# Mutating a nanobody against a Streptomyces peptidoglycan binding-like domain

The nanobody in this study covered a patch of helices and neighbouring loops on a peptidoglycan binding-like domain-containing protein from Streptomyces. The patch combined hydrophobic side chains, an exposed threonine and several charged residues. All structures and binding effects described here were computed, and none was measured.

Target sequence: MTYRSHLAAVLTTVALVGGTLATAGPAQAAPNVPNISKGSGNRAGVLCVQRGVNNWAQRTGQGRPLVEDKLFGSKTEAWVKKFQRASRLSVDGIVGKNTGNSILDNLTNDGTWRSACYGYIPSTRR

Starting nanobody: EVQLVESGGGLVQAGGSLRLSCVASGITISDDSMAWYRQPPGNERDWVATIYDDDTMYADSVKGRFTVSRDNAKNTLYLQMNSLEPEDTATYYCWDDNNKIWGQGTLVTVSS

Co-folded model of the target and the binder:
């Protein structure tokens, strides 16, 4: 096998545990995605925001107000603010980690979308 | 009757490449959210990649090595897998998120 053995020999400073705790390879950290707001070039992230807001709006009787066009314009900003207010978040139109958490929560029962979006929007989820 | 049928799996050496195909019948997939999942031996099915419209999204473990695409004329979804590693060994499944249909899977084995 490879440099890994070599490197592991170096790191086997913990060698006393045969069952090394599984290279507790660093616990999977939340993705480090920058905030998403009006004018963002993160097309996949914007799509995820739009879909999460639409899912919330639909569940709360407001239809699906956003075209999922991957363009964070004024309408997307306005609906992010509505979503933030309903979610008791800071109402700033900016998708940071707290808003991103709520967006992912609204993608959970949406087939592939929570998994796909996880790495493209800011969050503290794992 | 709606079906997704995967093919292109097989045994490959580490560092090698494979292209998986998923042919859809009974539906047109051009407008659908389509995805690849994989199930490593003894593990749960994990998301790999999604294509929707002209956007693609990838699990961190495959970014830069795998490419999802589709050919609307052939009603076929593809997964190009490069720089394969033993950890990529799994049964790969095609998923149509709009119709909620799984394919039957194709086995990829990456040997060192």
């Amino acid at each position: 096998m490879t440099y890994r053995s070599h490197l592991a020999a170096v790191l086997t400073t913990v060698a006393l545990v045969g069952g090394t705790l599984a290279t507790a390879g660093p616990a999977q950290a939340a993705p480090n995605v920058p905030n998403i707001s009006k004018g963002s070039g993160n097309r996949a992230g914007v799509l995820c925001v739009q879909r999460g807001v639409n899912n919330w709006a639909q569940r709360t009787g407001q239809g699906r107000p956003l075209v999922e066009d991957k363009l964070f314009g004024s309408k997307t900003e306005a609906w992010v603010k509505k979503f933030q207010r309903a979610s008791r978040l800071s109402v700033d139109g900016i998708v940071g980690k707290n808003t991103g958490n709520s967006i992912l929560d609204n993608l959970t029962n949406d087939g592939t979308w929570r998994s796909a979006c996880y790495g493209y929007i800011p969050s503290t989820r794992r | 009757e709606v079906q997704l049928v995967e093919s292109g799996g097989g045994l490959v050496q580490a560092g090698g490449s494979l292209r998986l195909s998923c042919v859809a019948s009974g539906i047109t997939i051009s407008d659908d959210s389509m995805a690849w999942y994989r199930q490593p031996p003894g593990n749960e099915r994990d998301w790999v990649a999604t294509i929707y419209d002209d956007d693609t999204m990838y699990a961190d473990s495959v970014k830069g090595r795998f490419t999802v695409s589709r050919d609307n004329a052939k009603n076929t979804l593809y997964l190009q897998m490069n720089s394969l590693e033993p950890e990529d060994t799994a049964t790969y499944y095609c998923w149509d998120d709009n119709n909620k249909i799984w394919g039957q899977g194709t086995l990829v084995t990456v040997s060192s």

Residues are numbered sequentially along each chain, not by an antibody scheme. The target's helices contributed R43, A44, L47, T112, W113, S115 and A116, and its loops contributed K70, D110, G111 and Y120. The binder met them mainly through CDR2, with help from CDR1, CDR3 and the framework.

## 1. Y52→W/D53→Y

In the binder's CDR2, Y52 lay against target L47 and W113, while D53 formed a salt bridge with target K70. With both replaced, predicted binding was much weaker, and the variant could not be placed reliably. Losing the charge pair or crowding the site with larger rings could each have been responsible.

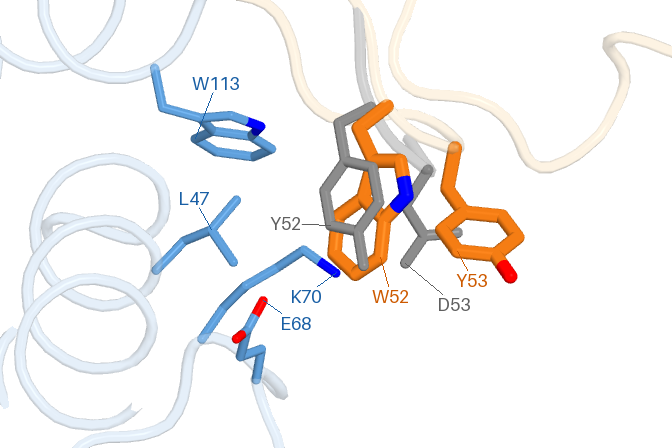
Y52→W/D53→Y laid onto the earlier pose near L47, K70 and W113, with old side chains gray, new ones orange and target residues blue. Throughout, dashed lines are the polar contacts of just the one model drawn; some don't hold up in repeat predictions, and the text doesn't count them.

## 2. M57→L

Binder M57, also in CDR2, reached across target A44, L47, W113, A116 and Y120. Leucine was predicted to impair binding severely, leaving no dependable pose. Although also hydrophobic, it is shorter and branched, and may have fitted this broad surface poorly.

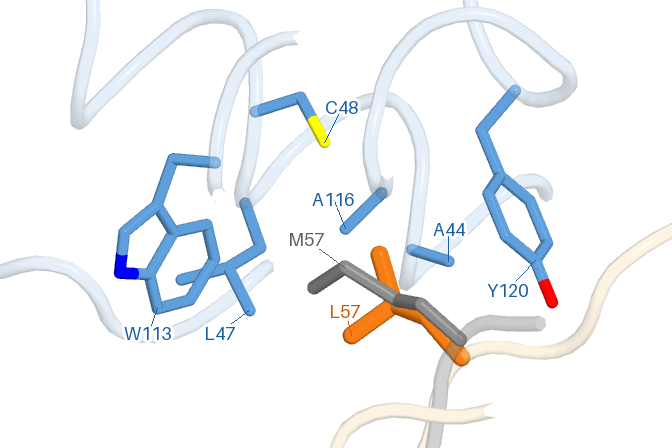
M57→L among target A44, L47, W113, A116 and Y120.

## 3. S33→A

S33 in the binder's CDR1 rested against target W113. The modelled interaction got stronger with alanine, and this variant became the best design so far. A33 kept the contact, and binder T50 gained one with target A116. A small nonpolar group probably suited the tryptophan better than a hydroxyl did.

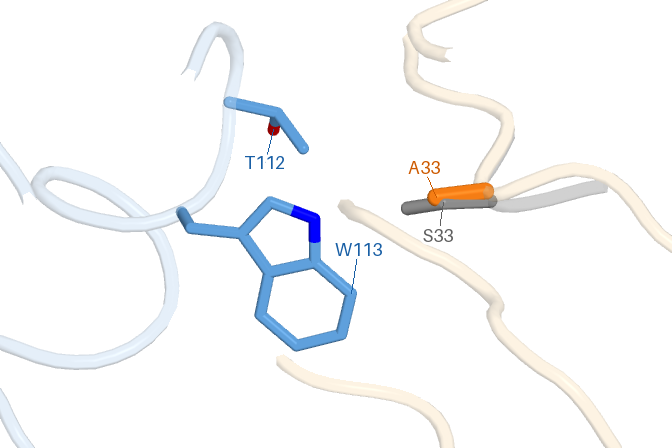
S33→A beside target T112 and W113.

## 4. T50→S/D55→Y

In CDR2, binder T50 hydrogen-bonded to target T112 and touched A116, while D55 leaned on target K70 and formed a salt bridge with it. Predicted binding was far weaker for this pair, and its pose was uncertain. The variant lacked both threonine's methyl group and aspartate's charge, so neither mutation could be blamed alone.

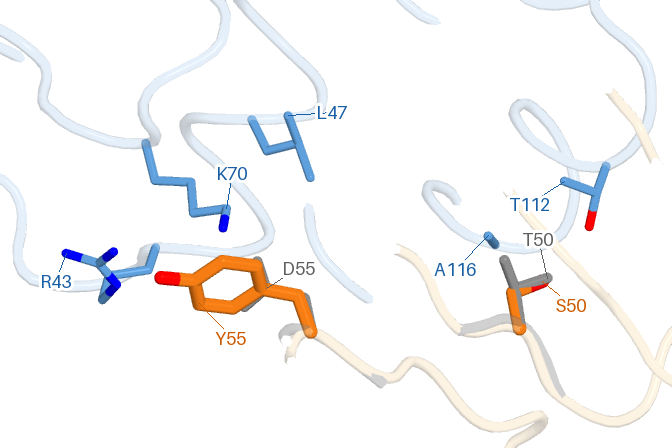
T50→S/D55→Y laid onto the earlier pose near target R43, K70, T112 and A116.

## 5. D97→G

D97 in the binder's CDR3 sat close to the like-charged target D110. It also touched G111 and T112, and hydrogen-bonded to W113 and the T112 backbone. Glycine made the modelled interaction much weaker, with no trustworthy pose. The hydrogen bonds probably outweighed any repulsion, and glycine may also have loosened the loop.

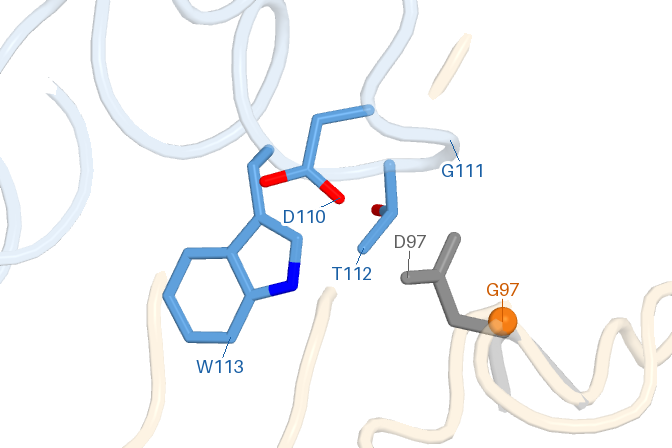
D97→G laid onto the earlier pose beside target D110, G111, T112 and W113.

## 6. Y52→H

Binder Y52, which covered target L47 and W113, was changed on its own. Histidine was predicted to impair binding. H52 hydrogen-bonded to target K70 but lost the tyrosine's contacts, while binder M57 picked up target A44. A neutral hydrogen bond apparently did not repay the lost packing.

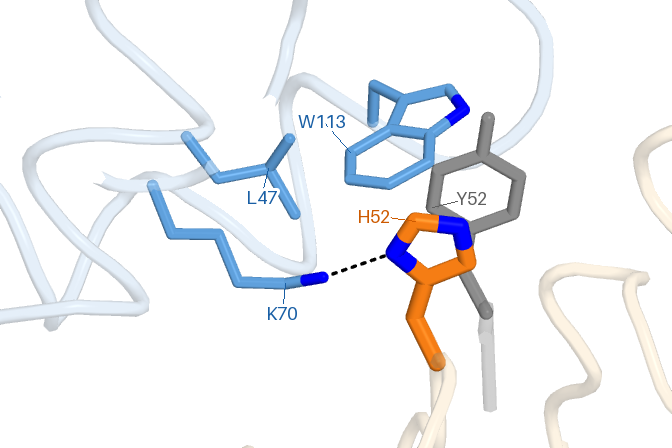
Y52→H near target L47, K70 and W113.

## 7. M57→F

In the best design so far, binder M57 touched only target A116 and Y120. Predicted binding was stronger with phenylalanine, which was carried forward alongside A33. F57 kept those contacts and also reached A44 and W113. Its broad, flat ring probably filled this hydrophobic surface better than methionine or leucine.

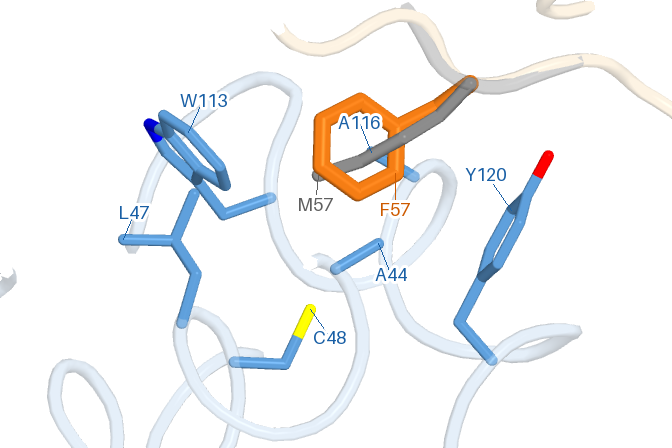
M57→F among target A44, W113, A116 and Y120.

## 8. F57→A/Y58→S

Binder F57 spanned target A44, W113, A116 and Y120, whereas its neighbour Y58 only grazed Y120. Shrinking both was predicted to impair binding greatly, and no pose could be assigned with confidence. The missing F57 ring was the likelier cause, though the pair did not isolate it.

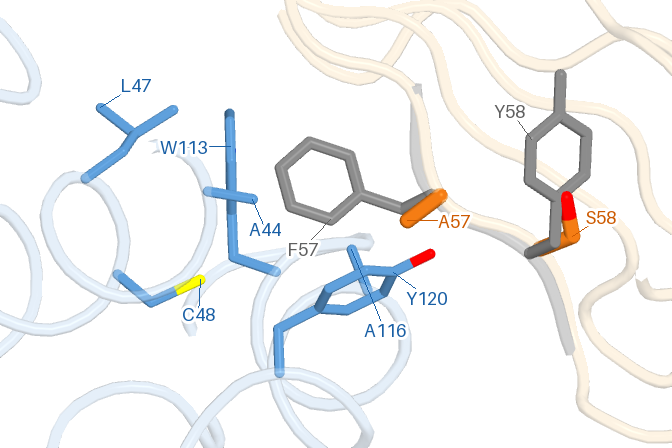
F57→A/Y58→S laid onto the earlier pose near target A44, W113, A116 and Y120.

## 9. F57→G

This variant removed the binder's F57 ring from the same hydrophobic surface and left Y58 alone. The modelled interaction became far weaker, again without a reliable pose. Changing position 57 was therefore enough for a large predicted loss, probably through lost packing and perhaps added loop flexibility.

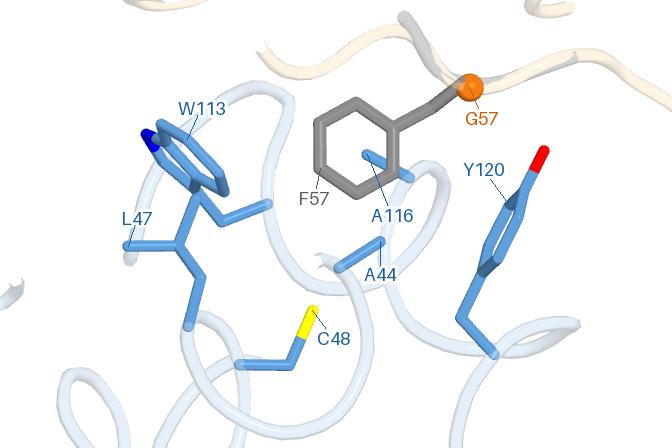
F57→G laid onto the earlier pose near target A44, W113, A116 and Y120.

## 10. T50→I

Binder T50 hydrogen-bonded to target T112 and nestled against T112 and A116. With isoleucine, predicted binding was much weaker. I50 touched T112 and W113 but could not make the hydrogen bond, and binder W47 lost its own bond to T112. Binder Y37 gained a bond to T112 and F57 reached target L47, but these evidently did not compensate. The larger nonpolar side chain probably disrupted the polar arrangement around T112.

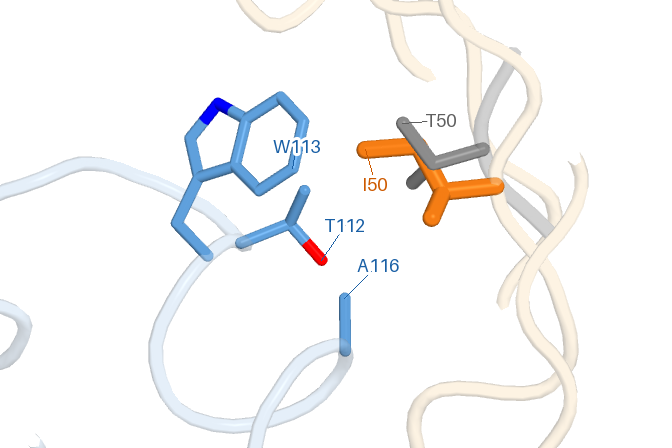
T50→I beside target T112, W113 and A116.

## 11. Y52→E/D55→F

Binder Y52 lay on target L47 and W113, and D55 was salt-bridged to target K70. Together, the mutations were predicted to improve binding, and both entered the best design so far. E52 took over the salt bridge to K70 while still touching W113, and F55 settled against R43, A44 and K70. The positions had roughly traded roles, which probably preserved the charge pairing while covering more of the target.

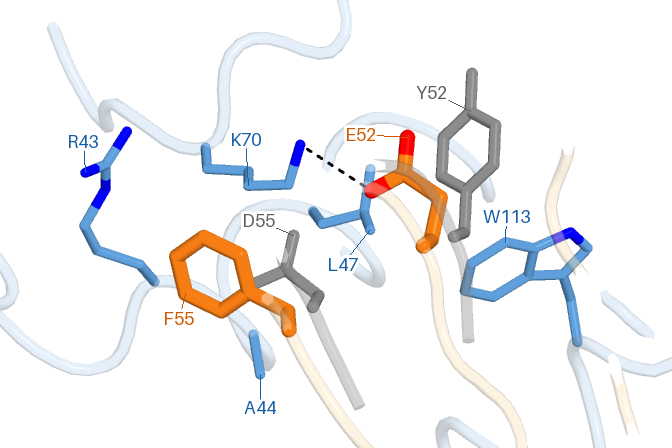
Y52→E/D55→F near target R43, A44, L47, K70 and W113.

## 12. F55→D

Binder F55, which contacted target R43, A44 and K70, was returned to aspartate while E52 stayed. The modelled interaction got weaker. D55 regained its salt bridge with K70, but E52 lost its own, and position 55 no longer reached R43 or A44. The acids seemed to compete for the lysine, suggesting that position 55 was better used for packing.

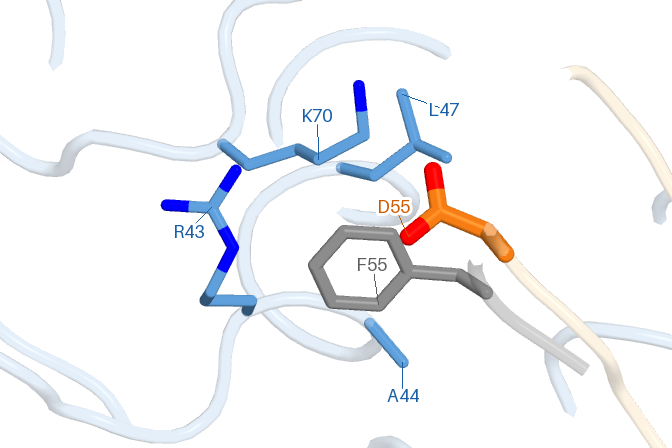
F55→D near target R43, A44 and K70.

## 13. F55→L

Leucine next replaced the binder's F55 against target R43, A44 and K70. Predicted binding was stronger, and the mutation was kept. L55 held those contacts and added target L47, while binder D54 formed a new salt bridge with R43. The smaller side chain may have sat more snugly and let its neighbour approach the arginine.

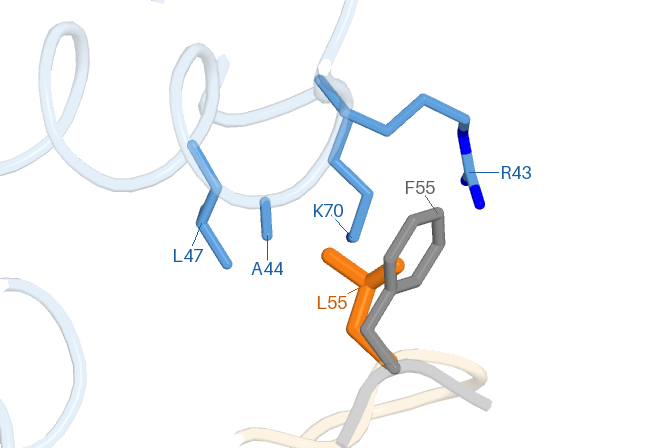
F55→L among target R43, A44, L47 and K70.

## 14. A33→M

Binder A33 made a compact contact with target W113. Lengthening it to methionine was predicted to impair binding. M33 touched T112 as well as W113, and binder A35 and Y37 gained contacts with T112. However, T50 lost its packing against T112 and F57 lost W113, so the extra bulk probably displaced more useful contacts.

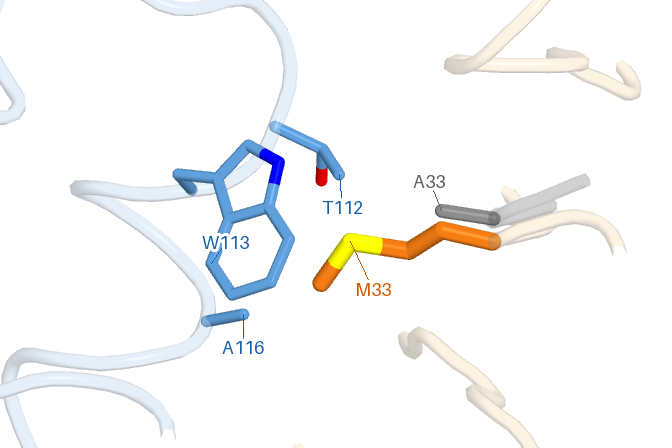
A33→M near target T112, W113 and A116.

## 15. T50→N

Binder T50 both touched target T112 and hydrogen-bonded to it. Asparagine gave a weaker modelled interaction. N50 kept the bond and also reached A116, and binder Y37 gained a hydrogen bond to T112. These contacts did not explain the loss, though threonine's compact shape may have mattered.

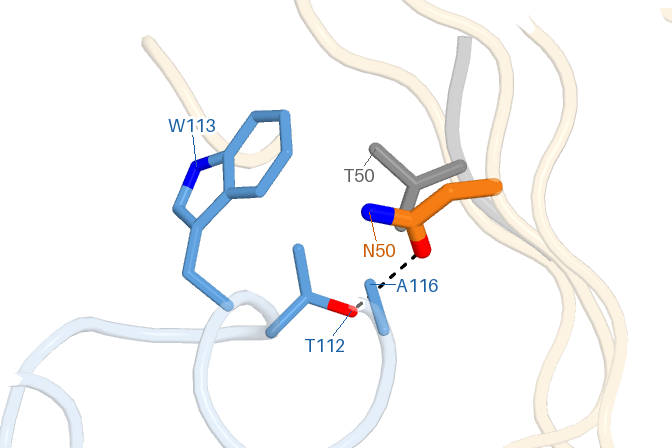
T50→N beside target T112, W113 and A116.

## 16. A33→F/L55→M

Binder A33 sat against target W113, and L55 against R43, A44, L47 and K70. Predicted binding was far weaker with both changed, and the pose was unresolved. Crowding at position 33 would fit the earlier result with methionine there, but a contribution from M55 could not be excluded.

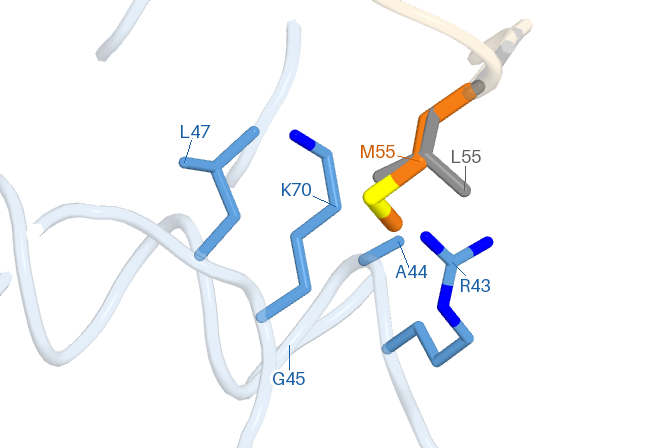
A33→F/L55→M laid onto the earlier pose, showing position 55 near target R43, A44, L47 and K70.

## The resulting design

The best design overall was variant 13, carrying S33→A/Y52→E/D55→L/M57→F. Its predicted binding was much stronger than that of the starting nanobody, and its interface was modelled with confidence.

Final nanobody: EVQLVESGGGLVQAGGSLRLSCVASGITISDDAMAWYRQPPGNERDWVATIEDDLTFYADSVKGRFTVSRDNAKNTLYLQMNSLEPEDTATYYCWDDNNKIWGQGTLVTVSS

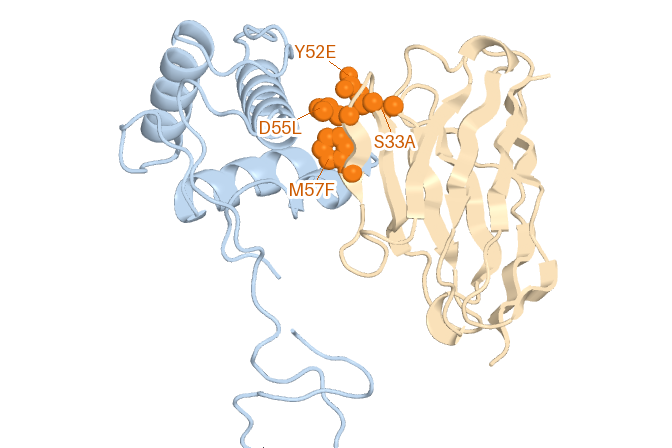
The whole final complex, with the target pale blue, the binder pale orange and side chains that differ from the start as orange spheres.

## What this target wants from a binder

The predictions favored hydrophobic side chains matched to each site: phenylalanine at binder position 57 across target A44, W113, A116 and Y120, leucine at 55 against R43, A44, L47 and K70, and a small alanine at 33 beside W113.

Around these, they favored well-placed polar groups. Binder E52 and D53 paired with target K70, and D54 with R43. Binder W47, T50 and D97 hydrogen-bonded to target T112, with D97 also bonding to W113, and the Y58 backbone held target Y120.

The changes to avoid, according to the predictions, were bulk at position 33, leucine or a tiny residue at 57, histidine at 52, and an acid at 55 alongside E52. No tested replacement matched T50, and D97 was worth keeping over glycine despite the nearby negative charge.